User: Which surface of the target, an HDIG domain-containing protein from a Candidatus Aenigmatarchaeota archaeon, does this 87-residue minibinder cover?

Target: MVKKNMKKLIELAKKIRDENLRKKVIEFLTNPKLSHPEFKKYPREKIEEAVTPFTVSSPSGGMTVERDVLNHTIAVTEMCISASEILEKNFGLRLNRDFLIAAALLHDIMKVFEWKKTKEGVEHTGVMLDHTMLAVAELYKRDFPEEVIHIVASHIGERPDSSKNF

Starting binder: MSKKEKKKKELIKEFKDGKIDLISLVEIVMIDIFEDFLYEDLDDYDFEEHIKKNFLPDVDDEELIKKLAKIMKKYSTENVKLLKKNQ

The predicted pose of the binder on its target:
């Protein structure tokens, strides 16, 4: 049951045509790491079990919900792939499909270091860099294309002033 | 129109102008649906209208709209179960 969602993630990564980029993406998705020695103290959740708490607005204040990291990543990637050709034609945009897929797959992966499950619920690990900053550092260390790193760094969820097309 | 609808139209315009990327637009569209679920049943939710209104307002490809709506419904169903678990 859980294994089929990870299989789906890898199937999407295999749509990357550039062999070197595809291998780097698959390697990182299957074994995300914090390379800096000081960061070894932060636990890693399995991507199949990782969740992100976030607040939705209501008249009585906010409600905290848990969003599945793996299913969200798959959905975002599938939405991007399915829409990309029409959006290029309709908006006159040029999208690099390999970079789009890579960035979509990687944009939330480091959330496995931000939140941990405990008996009391989902708690922050205490890491002082958010998942976007962690991803930039690790992708930079691994020689990912600058454009992929830039898309991950500038996506609206964590950087509302950033703008870029793929 | 509401503040939410005005903000969404501004985001779609920014995407058309190349100021935000596709992943950002998709992320916002995915997040907005959770606020709708505070007030609406998942079974009654019109995912095709959500896609048309908030993601692809200028695209008349009905097959694409249905495909995107199916993707969003599948993963929203998983997230609705998580909401009920936490209440």

Expert: It covers a largely nonpolar helical face, including target Val76, Met79, Ile86 and Leu87, a polar patch around target His72 and His107, and neighboring strands. The binder's helix 2 runs across this surface, helped by helices 1 and 4. All structures and binding outcomes here are predicted, not measured.

User: What does the first step, binder mutation E10K, do?

Expert: Binder Glu10, in helix 1, has no lasting contact with the target. With lysine there, the design ranks far worse and is dropped. Lys10 finds no partner either, and binder Glu35 gains contact with target Val56, so the contacts don't explain the loss.

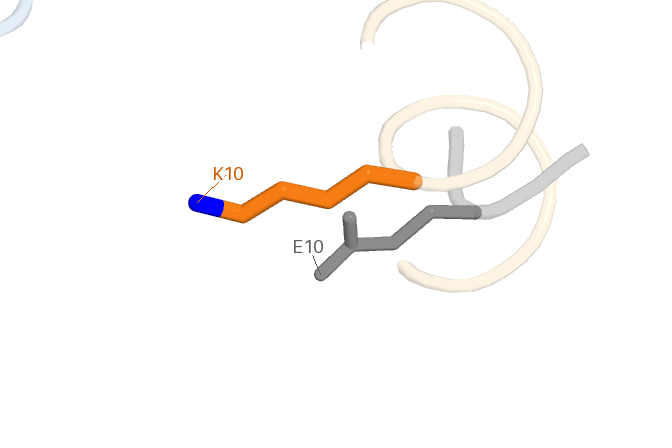
E10K, with the old side chain gray and the new one orange; target residues, otherwise blue, are too distant to draw. These views use one predicted model apiece and draw its polar contacts as dashes; the discussion ignores those that don't recur across predictions.

User: What about I31Q in helix 2?

Expert: Binder Ile31 only grazes target Arg67. Computed binding stays about level, so the starting design stands. Gln31 brushes target Phe54 and Arg67, suggesting that neither side chain is buried enough here to matter much.

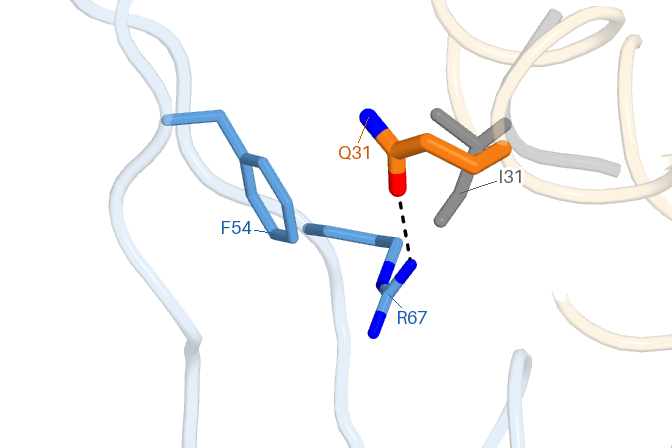
I31Q beside target Phe54 and Arg67.

User: And F15Y together with L68F?

Expert: Binder Phe15, in helix 1, rests against target Leu87, Phe91 and Leu93, while binder Leu68, in helix 4, meets target Met79. The pair ranks better and becomes the best design so far.

The binder shifts on the target. Its Tyr15 keeps target Leu87 and Leu93, and its Ile12 takes up target Phe91. Binder Phe68 spans target Met79, Ser82, Ala83 and Ile86. The larger ring plausibly covers that helical face more fully, but neither mutation is tested alone.

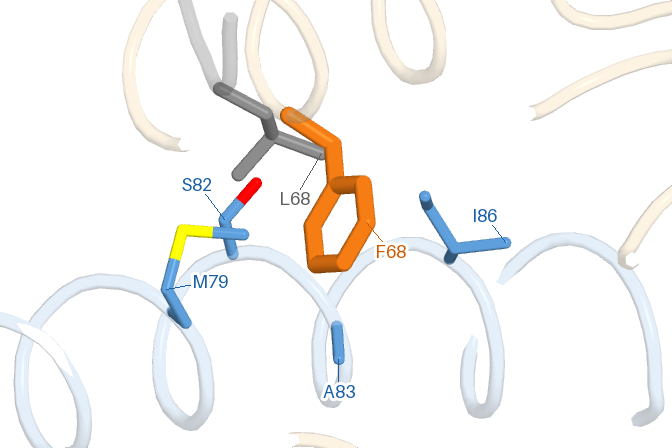
L68F with target Met79, Ser82, Ala83 and Ile86.

User: From there, how do L56I and L83F fare?

Expert: Binder Leu56, in a loop, touches target Ile86 and Phe91, and binder Leu83, in helix 4, touches target Val65. Computed binding goes down sharply, and neither is kept. Binder Ile56 holds target Ile86 but loses Phe91, as binder Ile12 also does, while binder Phe83 adds target Met63. Poorer coverage of that aromatic ring may be the cost, though the added bulk at binder position 83 could also contribute.

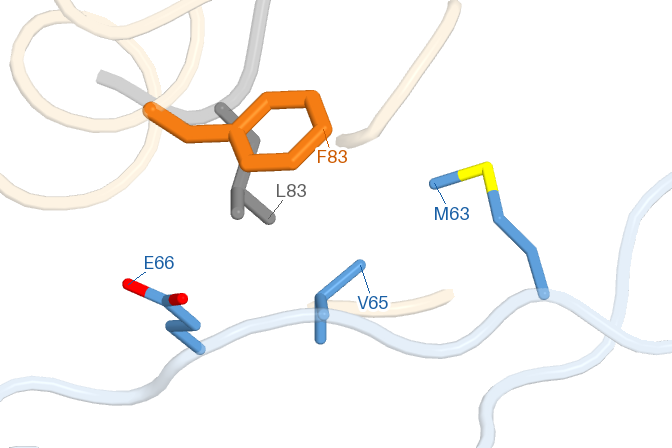
L83F near target Met63, Val65 and Glu66.

User: What happens with L64Y and Y75F, both in helix 4?

Expert: Binder Leu64 lies against target Glu85, Ile86 and Lys89, and binder Tyr75 against target Ala75. This step is expected to hurt badly and is discarded. The binder can no longer be placed reliably, so there are no new contacts to interpret. Crowding by the new ring or loss of the binder's Tyr75 hydroxyl are both possible causes.

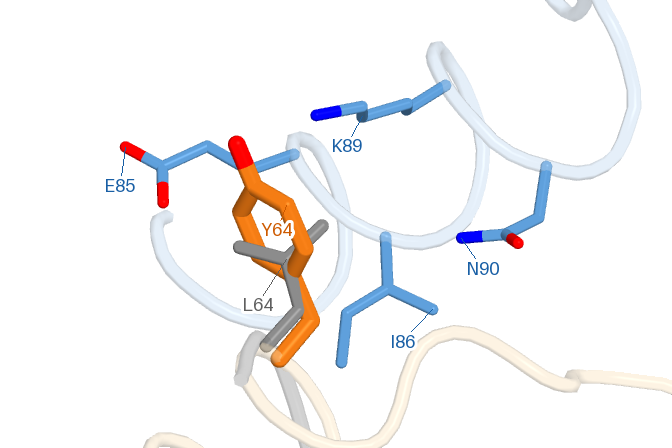
L64Y with target Glu85, Ile86, Lys89 and Asn90.

User: How does I28L in helix 2 compare?

Expert: Binder Ile28 leans on target Ile156, in a loop. The variant ranks worse, so isoleucine stays. Leu28 makes no consistent target contact. Leucine has the same size but branches farther from the backbone, which probably moves its methyl groups away from that loop.

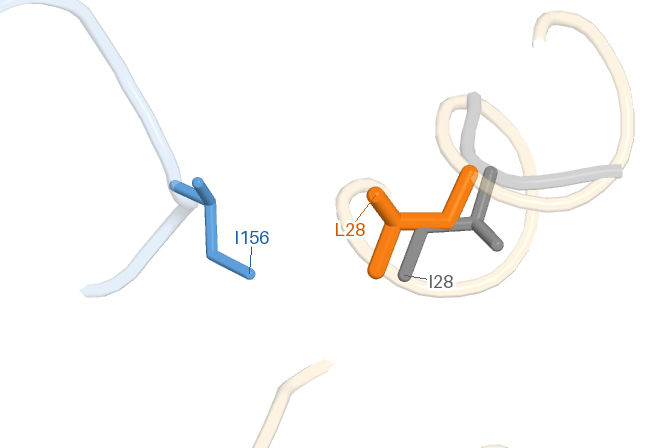
I28L beside target Ile156.

User: What about V26A with I71Q?

Expert: Binder Val26, in helix 2, sits on target Met79 and Cys80, and binder Ile71, in helix 4, on target Glu78 and Met79. The result ranks far worse, and both mutations are dropped.

Binder Ala26 hardly reaches target Val76 and Cys80. Binder Gln71 hydrogen-bonds to target Ser82 but leaves Met79, and binder Glu27 and Glu35 lose hydrogen bonds to target His72 and the Ser57 backbone. Both mutations withdraw nonpolar contact from target Met79, a likely cause, although their shares can't be separated.

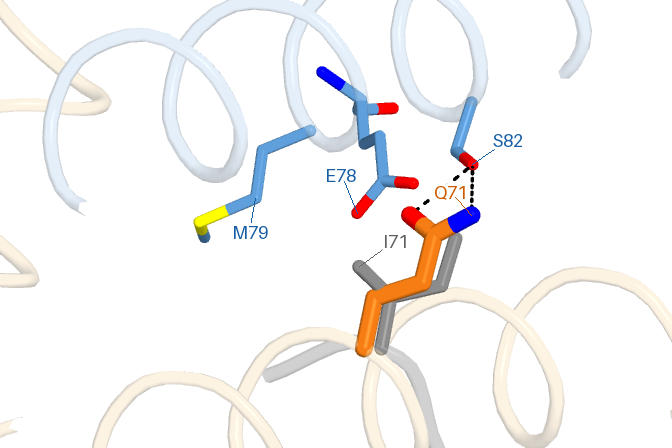
I71Q with target Glu78, Met79 and Ser82.

User: What does K16L do in helix 1?

Expert: Binder Lys16 just skims target Phe91 and Leu93. Computed binding goes up, making this the best design so far. Leu16 settles against both, probably because a compact hydrocarbon suits that greasy patch better than a flexible, charged chain. Elsewhere, binder Met30 reaches target His72, and binder Asp61 hydrogen-bonds to target Asn90.

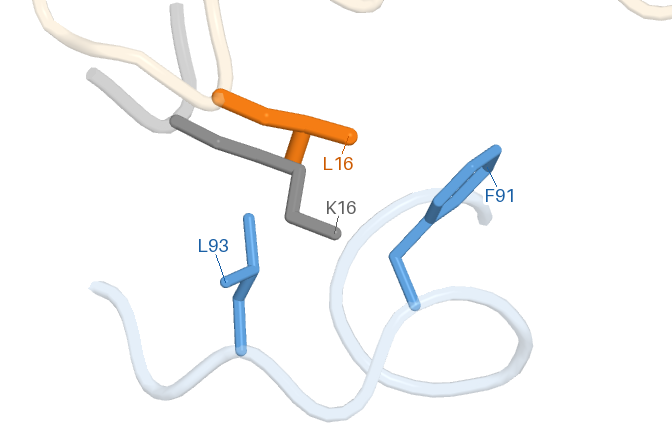
K16L with target Phe91 and Leu93.

User: And D21T?

Expert: Binder Asp21, in the loop before helix 2, contacts target His155. The ranking hardly moves, and aspartate is retained. Thr21 touches target Ser154 instead, apparently trading one peripheral contact for a comparable one.

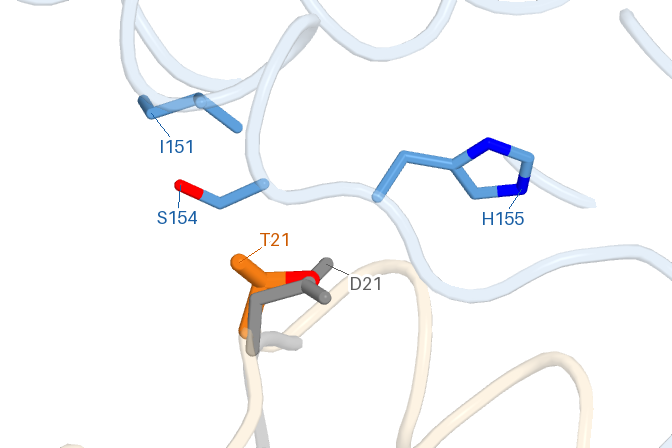
D21T near target Ile151, Ser154 and His155.

User: How about K19M with E27Y?

Expert: Binder Lys19, in a loop, has no regular target partner. Binder Glu27, in helix 2, hydrogen-bonds to target His72 and His107 and touches Val76, close to the target's similarly charged Asp108. Computed binding goes down steeply, so the pair is rejected.

No dependable bound arrangement emerges. Tyrosine would remove the charge repulsion, but may be too bulky and a poor substitute for a carboxylate among histidines. That makes E27Y the likelier cause, without clearing K19M.

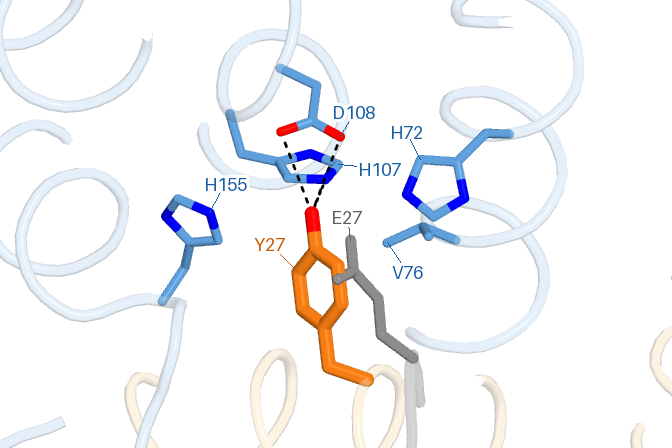
E27Y among target His72, Val76, His107, Asp108 and His155.

User: What comes of pairing I31Q with I71L?

Expert: Binder Ile31 now touches target Phe54, and binder Ile71 still meets target Glu78 and Met79. This combination is expected to help, and both mutations join the best design so far.

Binder Gln31 keeps target Phe54 and hydrogen-bonds to the target's Thr55 backbone, while binder Leu71 keeps its predecessor's partners. Binder Glu27 loses its bond to target His72. The new backbone bond or a better leucine fit could explain the gain. I31Q alone is neutral in the starting design, but that pose differs, so I71L can't take sole credit.

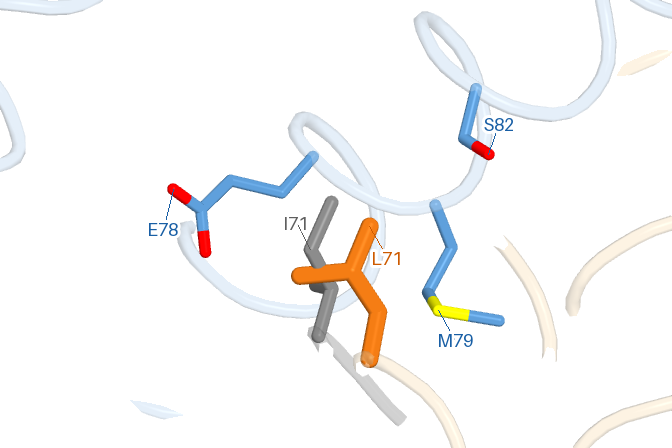
I71L with target Glu78, Met79 and Ser82.

User: What about K8R with I28L on that design?

Expert: Neither binder Lys8, in helix 1, nor binder Ile28 has a persistent target contact at this point. Computed binding is essentially unchanged, and neither mutation is kept. The replacements don't engage the target either. I28L may cost less here because the isoleucine has already left target Ile156, though K8R could mask an effect.

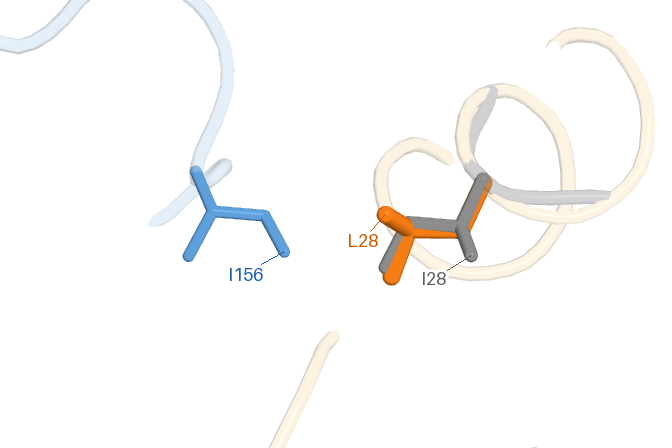
I28L and target Ile156.

User: And L64K?

Expert: Binder Leu64 still lies along target Glu85, Ile86 and Lys89. Lysine ranks about the same, so leucine remains. Binder Lys64 touches the same neighbors. Its long hydrocarbon stem probably stands in for leucine, while attraction to target Glu85 may offset repulsion from target Lys89.

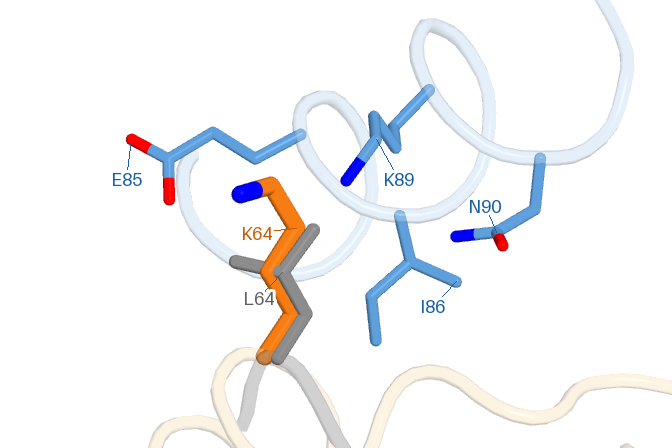
L64K with target Glu85, Ile86, Lys89 and Asn90.

User: How does L83V fare?

Expert: Binder Leu83 now covers Val56, Met63 and Val65 on the target's strands. Valine is expected to hurt and isn't adopted. Binder Val83 moves to target Thr64 and Glu66, pairing its backbone with that of Thr64, and binder Lys81 forms a backbone bond to target Glu66. These bonds seemingly fail to repay the loss of leucine's nonpolar packing.

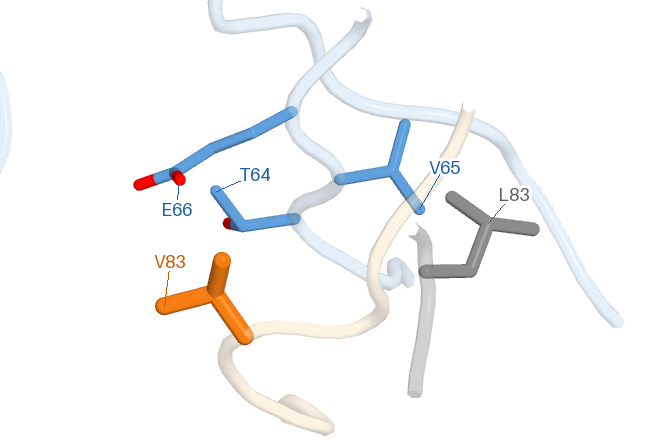
L83V near target Thr64, Val65 and Glu66, with the old binder overlaid on the new pose.

User: What about M30Y with Y45F?

Expert: Binder Met30, in helix 2, rests on target Ala75, Val76 and Met79, while binder Tyr45, in a loop, has no stable target contact. The ranking stays level, so neither mutation is carried forward. Binder Tyr30 meets target His72 and Met79, binder Phe45 remains unengaged, and binder Glu27 regains its bond to target His72. The gains and losses may roughly cancel.

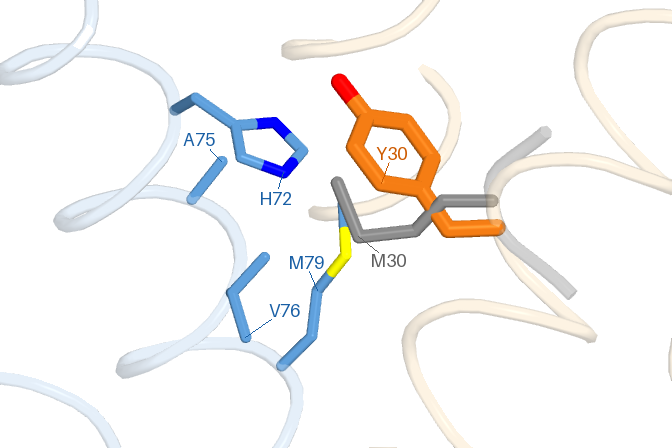
M30Y with target His72, Ala75, Val76 and Met79.

User: Which design is best overall?

Expert: The one carrying F15Y, K16L, I31Q, L68F and I71L. It ranks far better than the start, and its interface is predicted with confidence.

Final binder: MSKKEKKKKELIKEYLDGKIDLISLVEIVMQDIFEDFLYEDLDDYDFEEHIKKNFLPDVDDEELIKKFAKLMKKYSTENVKLLKKNQ

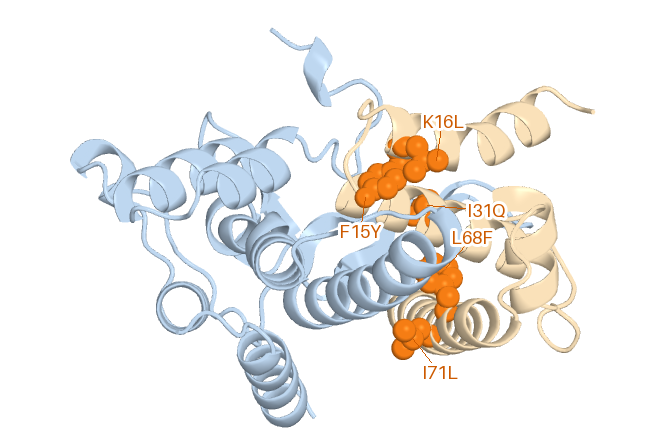
The final complex, with the target pale blue, the binder pale orange and the side chains that differ from the start as orange spheres.

User: So what does this target want from a binder?

Expert: The predictions favor broad nonpolar coverage of its helical face. Binder Val26, Met30, Phe68 and Leu71 surround target Met79, with the aromatic ring extending to target Ile86. Binder Ile12, Tyr15, Leu16 and Leu56 cover the patch around target Phe91 and Leu93, where leucine at binder position 16 is the clearest single gain. Binder Leu22 and Ile23 add hydrophobic contacts but are never varied, and binder Leu83 is preferred over valine against the target's strands.

Polar side chains appear best placed where they have partners: binder Glu27 with target His107 and His155, and binder Gln31 and Glu35 with the backbone of target Thr55 and Ser57.

The predictions argue against E10K, L83V, and I28L while that isoleucine touches the target. They also disfavor the pairs V26A with I71Q, L56I with L83F, L64Y with Y75F, and K19M with E27Y. Above all, they favor keeping well-fitted nonpolar contacts over exchanging them for new hydrogen bonds.